Mutating a nanobody against an Acinetobacter LysR-type protein

The target is an HTH lysR-type domain-containing protein from an unclassified Acinetobacter.

Target sequence: MDRNLQFLAPLNGINEKRLRYFYTVMMFGSMRKAADILNIEQSAMSRQIQLFESELKINLFKRKGRHIIPTEAAYLVLEYFKENKNRENELFDSLT

Starting nanobody, numbered sequentially along the chain: EVQLVESGGGLVQAGGSLRLSCVASGITSPLDAVAWYRQPPGNERDWVATILGDSTYYADSVKGRFTVSRDNAKNTLYLQMNSLEPEDTATYYCWDANRFIWGQGTLVTVSS

The predicted pose of the binder on its target:
Amino acid sequence: MDRNLQFLAPLNGINEKRLRYFYTVMMFGSMRKAADILNIEQSAMSRQIQLFESELKINLFKRKGRHIIPTEAAYLVLEYFKENKNRENELFDSLT
Amino acid sequence: EVQLVESGGGLVQAGGSLRLSCVASGITSPLDAVAWYRQPPGNERDWVATILGDSTYYADSVKGRFTVSRDNAKNTLYLQMNSLEPEDTATYYCWDANRFIWGQGTLVTVSS
Repeated sequence: MDRNLQFLAPLNGINEKRLRYFYTVMMFGSMRKAADILNIEQSAMSRQIQLFESELKINLFKRKGRHIIPTEAAYLVLEYFKENKNRENELFDSLT
Repeated sequence: EVQLVESGGGLVQAGGSLRLSCVASGITSPLDAVAWYRQPPGNERDWVATILGDSTYYADSVKGRFTVSRDNAKNTLYLQMNSLEPEDTATYYCWDANRFIWGQGTLVTVSS
């Protein structure tokens, strides 16, 4: 309704659900295995990874034969996840 | 403070075996979510095997030949590699997924 909303900074950040899906794919090297662990369809996992890549405007995985391989960007995102978790822990420590 | 150190790499003939070790230091809780990755010369780092709790998972290319295990009393992750092929030549890394820590790597070279 209010057209003035366009002047606010975007309220959404990095999608934490997609980051966790990405982390799980890294853990198992496979869309299928990650989907099984998270109890979702493989097509849903693939879609969420594609949406994450679109959000970040980069490719996180590439196809080699019949499997996927993480790109250099994937390891940078993994480092971001680590640093984000560290900052979150620092915040909680400070609140107490 | 937390460190992972791989060892056991070396030169081996095709068909041979090696056992890699990854020792964790500075940890206060068990190695419950850990993995092996490998990086062949001139190629990307790629997943090999994972331990999550009591479950193990393997890349298709190594299933039946490699066995991942762990000894929590020694804070050590192992990778037993049998029936090695030249395509297994790589630097092998251990990764602690909960702590987001990588080891420095150990080189395995499989000659034909």

All structures and outcomes here are computed predictions, and none has been confirmed by experiment.

Against the starting sequence, which is the first parent, the F100M mutant loses on predicted affinity. Phe100, in the binder's CDR3, rests against Tyr23, Phe81 and Lys82 on the target's helices. Methionine still reaches Phe81 and Lys82 but lets go of Tyr23. A flexible chain may suit these aromatic neighbours less well than a ring, though the lost contact need not be the cause. Phe100 stays.

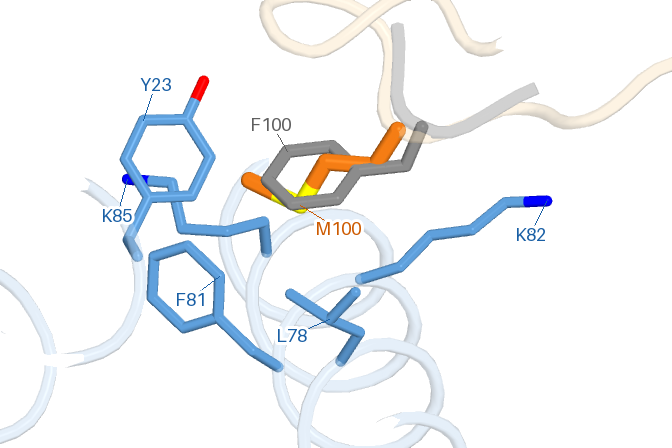
F100M with target Tyr23, Leu78, Phe81, Lys82 and Lys85, showing the old side chain in gray, the new one in orange and the target residues in blue. These views use one predicted model apiece and draw its polar contacts as dashes; the text follows the consensus of the predictions, so the two can differ.

For the Y57W/I101E mutant, predicted binding to the target improves. In CDR2, Tyr57 lies against target Phe28 and Ile37, and the larger tryptophan keeps both while extending to target Lys33. In CDR3, Ile101 only grazes target Lys82, whereas glutamate forms a salt bridge with it. Meanwhile the binder's Leu52 eases away from target Phe28. The broader ring and the new charge pair are both plausible sources of the gain, but they arrive together, so neither can take the credit. This mutant becomes the parent sequence.

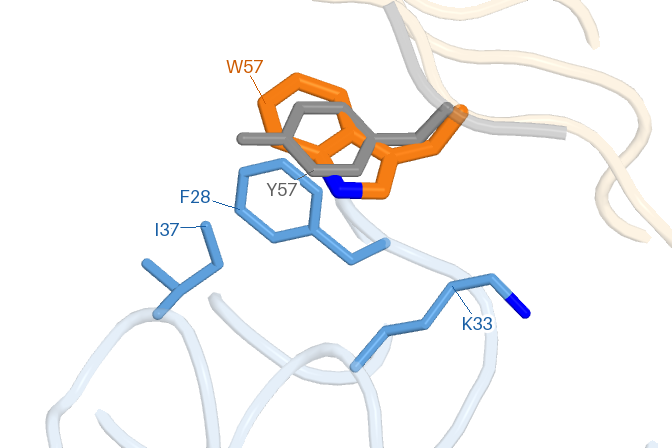
Y57W with target Phe28, Lys33 and Ile37.

Carrying Y58E/E101Q, the binder is severely impaired in predicted binding relative to the parent sequence. Tyr58 in CDR2 only brushes target Lys33, and glutamate there finds no lasting contact despite its complementary charge. Gln101 is about the size of glutamate but neutral, and the salt bridge to target Lys82 disappears. The whole nanobody also docks differently. Losing the charge pair may contribute, but so may the new acid at 58, and both mutations are dropped.

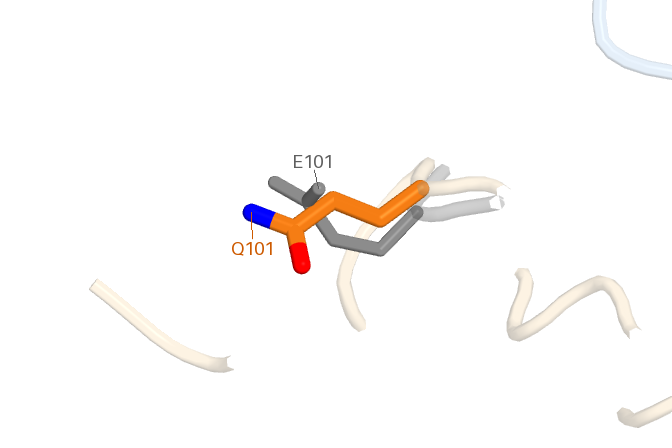
E101Q, with the old binder overlaid on the new pose and no target residue near enough to draw.

Applied to the parent sequence, F100V is predicted to be neutral for binding. In this background the binder's Phe100 contacts target Tyr23, Leu78, Phe81 and Lys82, and the short valine retains only Lys82. The contacts do not explain why valine ties when methionine, which keeps more of them, loses, although those mutations are made in different parents. The ring is evidently not always needed, but with nothing gained, Phe100 remains.

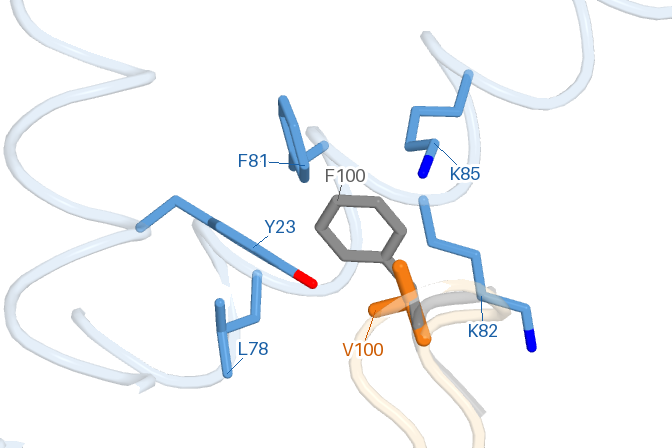
F100V with target Tyr23, Leu78, Phe81, Lys82 and Lys85.

After A97K, the binder is expected to bind far more loosely. Ala97 in CDR3 sits against target Tyr23 and Met27, and its backbone hydrogen bonds to Tyr23. Lysine keeps only the Met27 contact. The disturbance also spreads, as binder Trp95 parts from target Tyr23 and binder Phe100 from target Phe81. This suggests that the loop lies too close to the target here to take a long side chain without shifting. The mutation is discarded.

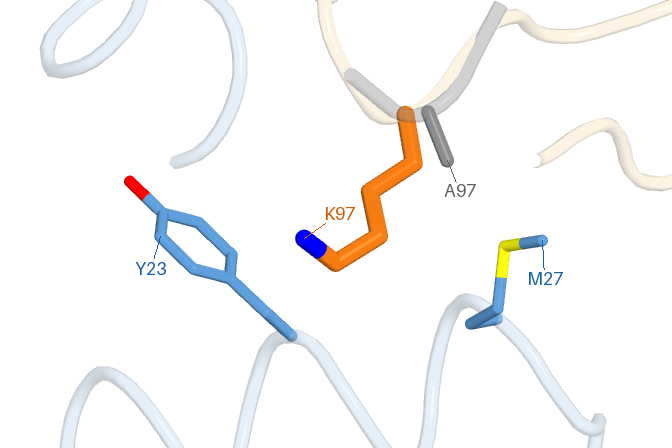
A97K with target Tyr23 and Met27.

Against the parent sequence, the N98H mutant ties on predicted affinity. Asn98 is the next residue along CDR3, yet it makes only glancing contact with target Tyr23, and histidine does the same. The position seems to lie at the rim of the interface, where exchanging one polar side chain for another matters little. Asn98 is kept.

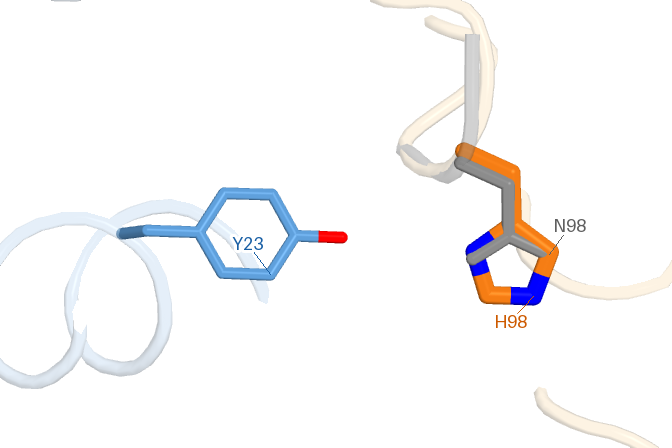
N98H with target Tyr23.

For the Y58W/R99T mutant, modelled binding stays about the same. Binder position 58 skims target Lys33 as either tyrosine or tryptophan, and CDR3 position 99 skims target Lys82 as either arginine or threonine. Elsewhere, binder Phe100 picks up target Lys85 while binder Trp95 loses target Met26. Those shifts may cancel or may simply be minor. Neither mutation is carried forward.

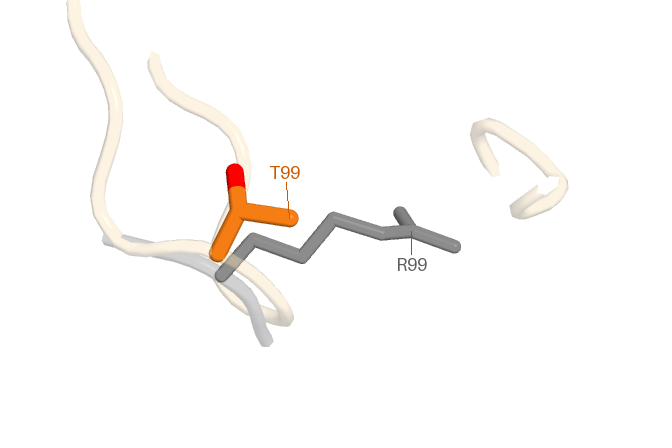
R99T, with no target residue close enough to be shown.

Carrying L52Q, the binder is improved in predicted binding over the parent sequence. Leu52 in CDR2 is only marginally in touch with target Met27 and Phe28, while glutamine settles against Met27. Its chain reaches further than leucine's and ends in a polar amide, which may be more comfortable at a partly exposed edge. That is an inference, and the new contact alone may not account for the gain. Gln52 joins Trp57 and Glu101 in the parent sequence.

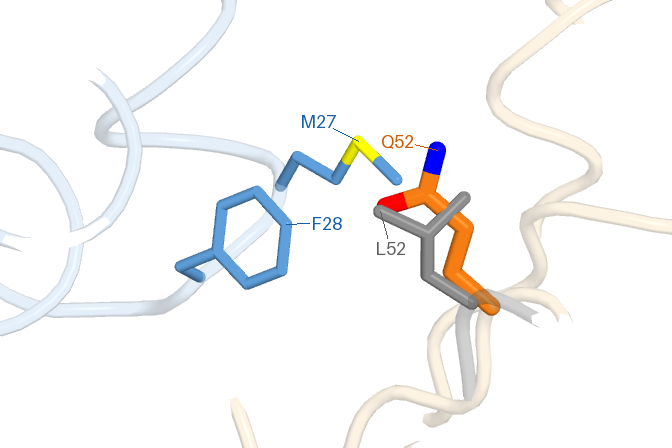
L52Q with target Met27 and Phe28.

Applied to this new parent, A35L/Y58L is predicted to be highly detrimental to binding. Beforehand, Ala35 in CDR1 just reaches target Met27, and Tyr58 just reaches target Lys33. The mutant cannot be placed reliably on the target, so there are no new contacts to read. Leucine at 35 might crowd the binder residues surrounding Met27, but this pair alone cannot show which mutation is responsible. The parent is unchanged.

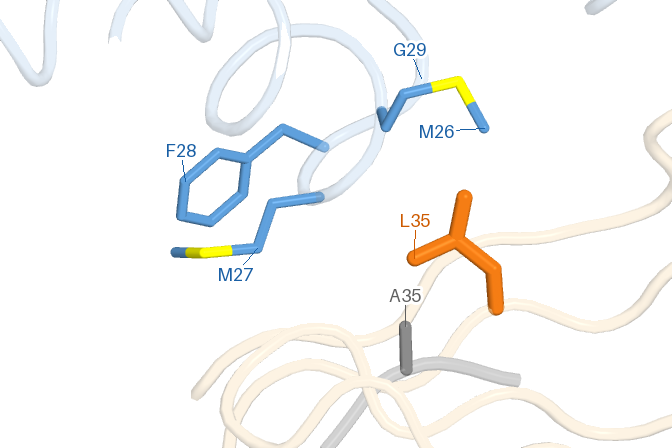
A35L with target Met26, Met27, Phe28 and Gly29.

After W57F/R99Y, the binder is predicted to bind more loosely. Phe57 meets target Phe28, Lys33 and Ile37 just as tryptophan does, and Tyr99 is as peripheral to target Lys82 as arginine is. The differences turn up nearby: binder Gln52 loses target Met27, binder Trp95 loses target Met26, and binder Ala35 closes in on Met27. The smaller ring may cover less surface and seat the binder differently, though Tyr99 cannot be cleared of blame. Both mutations are left behind.

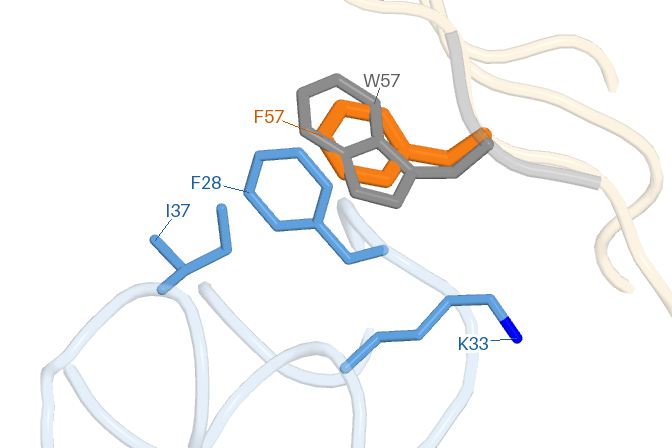
W57F with target Phe28, Lys33 and Ile37.

Against the parent sequence, the T50I/E101D mutant loses heavily on predicted affinity. Thr50 in CDR2 hydrogen bonds to the backbone of target Met27 and nestles against Met27 and Phe28, while Glu101 pairs with target Lys82. No dependable binding mode emerges for the mutant, so any explanation rests on chemistry. Isoleucine has no hydroxyl to offer a backbone and is bulkier than threonine, and aspartate keeps the charge but shortens its reach. Either could hurt, and neither is kept.

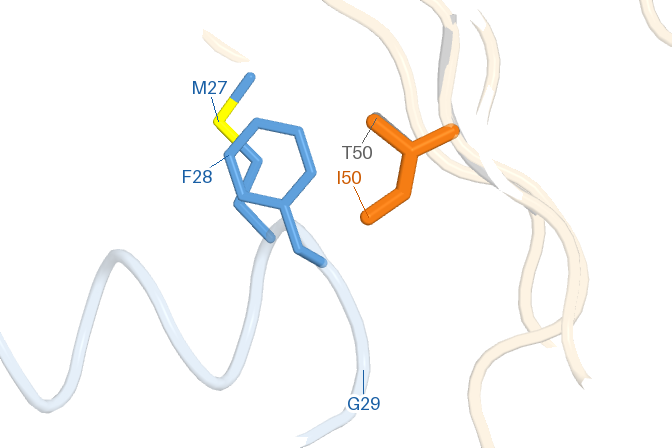
T50I overlaid on the earlier design's pose, with target Met27, Phe28 and Gly29.

For the A97Y mutant, computed binding deteriorates sharply. Tyrosine still contacts target Tyr23 and Met27, but the backbone hydrogen bond to Tyr23 is gone, and the binder's Ala33 and Gln52 both come off Met27. Lysine and tyrosine are chemically very different, yet both are large and both cost that bond. The likeliest reading is that position 97 must be small for its backbone to approach the target. Ala97 stays.

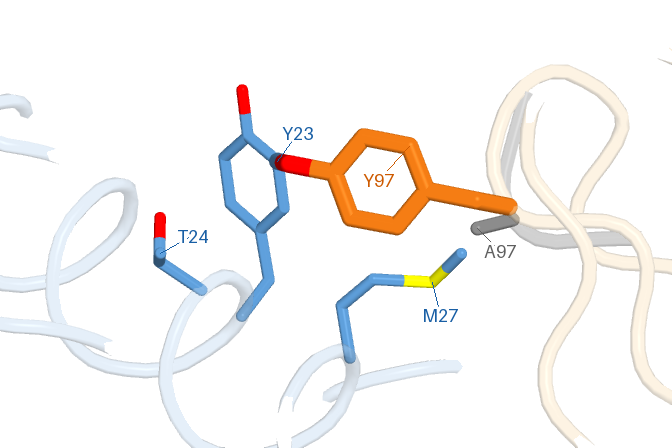
A97Y with target Tyr23, Thr24 and Met27.

Carrying Y58L alone, the binder is essentially unchanged in predicted binding. Leucine grazes target Lys33 as tyrosine does, so the aromatic ring appears dispensable, and the parent sequence stands. This also helps interpret A35L/Y58L, made in the same parent. Since Leu58 is tolerated by itself, that large loss points to A35L, alone or in combination. An alanine with little target contact may still have no room to grow.

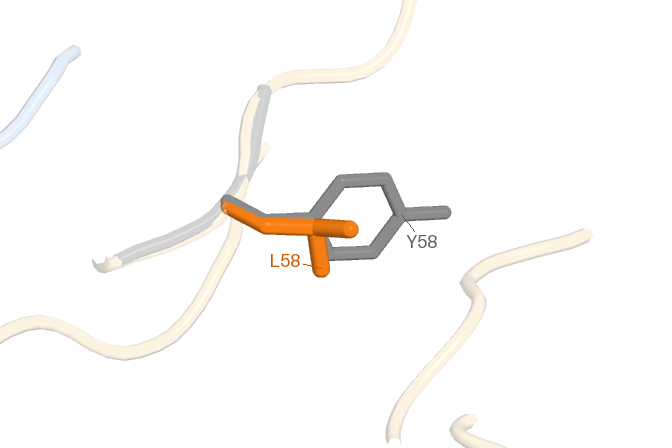
Y58L, with no target residue within drawing range.

Applied to the parent sequence, W95F/E101L is predicted to be strongly detrimental to binding. Trp95 in CDR3 spans target Tyr23, Met26, Met27 and Leu78, whereas phenylalanine covers only Met27 and Leu78. Leu101 cannot form a salt bridge and hardly meets target Lys82. Binder Ala33 and Gln52 also lose target Met27 as Ala35 gains it, and framework Tyr37 slips off target Tyr75. A smaller hydrophobic footprint and a missing charge pair could both contribute. The mutant is set aside.

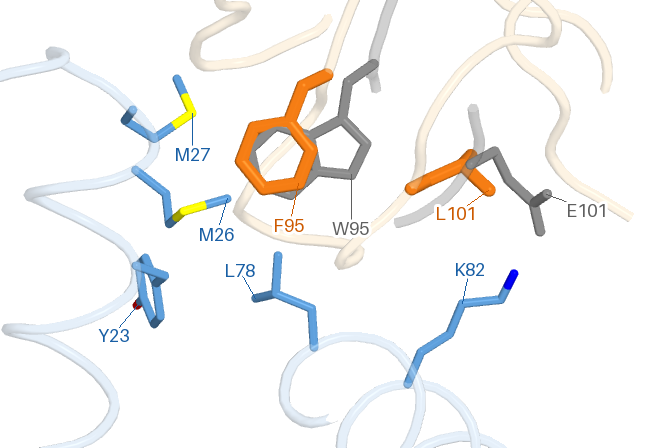
W95F/E101L with target Tyr23, Met26, Met27, Leu78 and Lys82.

After Q52K/Y58M, the binder is expected to bind much as before. Lys52 gives up glutamine's contact with target Met27 and only brushes target Phe28, and binder Thr50 no longer leans on Met27 either. Met58 stays at the fringe of target Lys33. The tie suggests that the benefit of L52Q is not simply its Met27 contact, and that a long side chain with a polar tip may be enough, though the second mutation clouds the comparison. The parent keeps Gln52 and Tyr58.

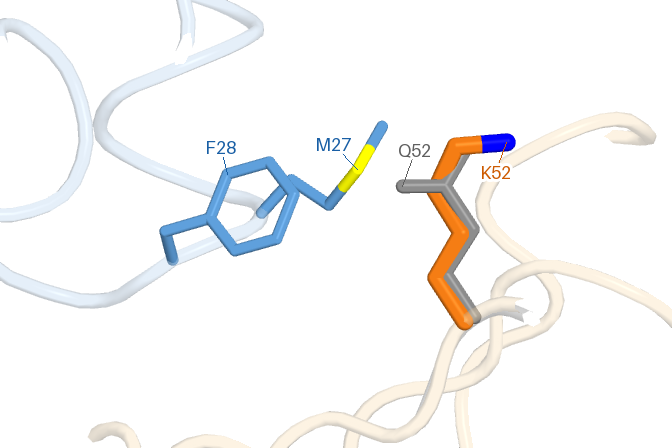
Q52K with target Met27 and Phe28.

Against the parent sequence, the W95M mutant loses on predicted affinity. Methionine holds on to target Met27 but gives up Tyr23, Met26 and Leu78. Binder Ala33, Thr50 and Gln52 also stop resting against Met27, while framework Trp47 moves onto it. With position 95 changed alone, hydrophobicity appears insufficient, and the broad, rigid indole is probably what lets this residue bridge the target's helices. Trp95 is retained.

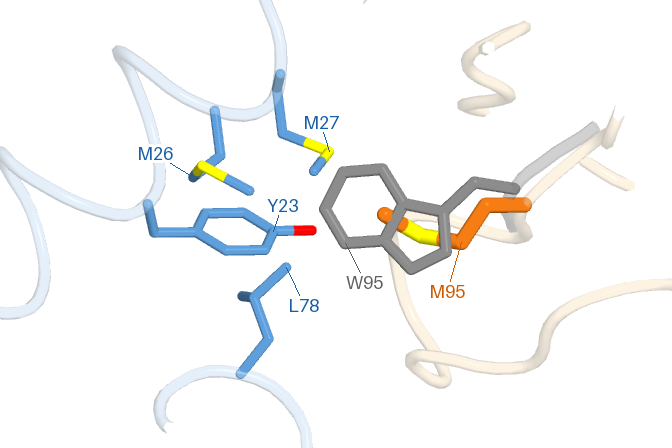
W95M with target Tyr23, Met26, Met27 and Leu78.

The best design overall is therefore L52Q/Y57W/I101E, which has a confidently modelled interface and is predicted to bind better than the starting nanobody.

Final sequence: EVQLVESGGGLVQAGGSLRLSCVASGITSPLDAVAWYRQPPGNERDWVATIQGDSTWYADSVKGRFTVSRDNAKNTLYLQMNSLEPEDTATYYCWDANRFEWGQGTLVTVSS

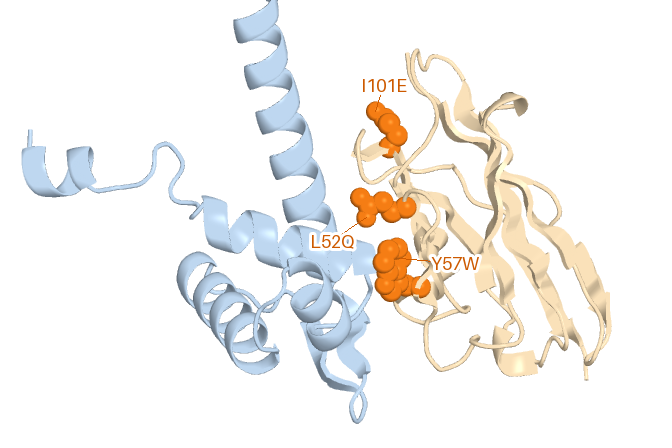
The whole final complex, with the target in pale blue, the binder in pale orange and the L52Q/Y57W/I101E side chains as orange spheres.

The predictions favor a binder that covers the target's helical patch of Tyr23, Met26, Met27 and Phe28 with large aromatics while staying small where the fit is close. On the binder, that means tryptophan at 95, alanine at 97 with its backbone bond to target Tyr23, and probably alanine at 35. Tryptophan at 57, over target Phe28, Lys33 and Ile37, is favored jointly with glutamate at 101, opposite target Lys82. Glutamine is preferred to leucine at 52.

The binder's Tyr37, Trp47 and Thr50 hydrogen bond to the target backbone at Met26 and Met27. Further along the framework, Glu44 pairs with target Lys62, Asp46 bonds to target His67, and Arg45 and Trp102 lie against target Tyr75. Of these, only Thr50 is mutated here, and never alone, so the case for keeping them rests mainly on their modelled contacts.

Binder positions 58, 98 and 99 accept some substitutions without predicted gain, and position 100 gives mixed results. The predictions argue against bulk at 97 and probably 35, against a smaller side chain at 95, and against the combinations that replace Glu101 or Trp57, although each of those carries a second mutation that may share the blame.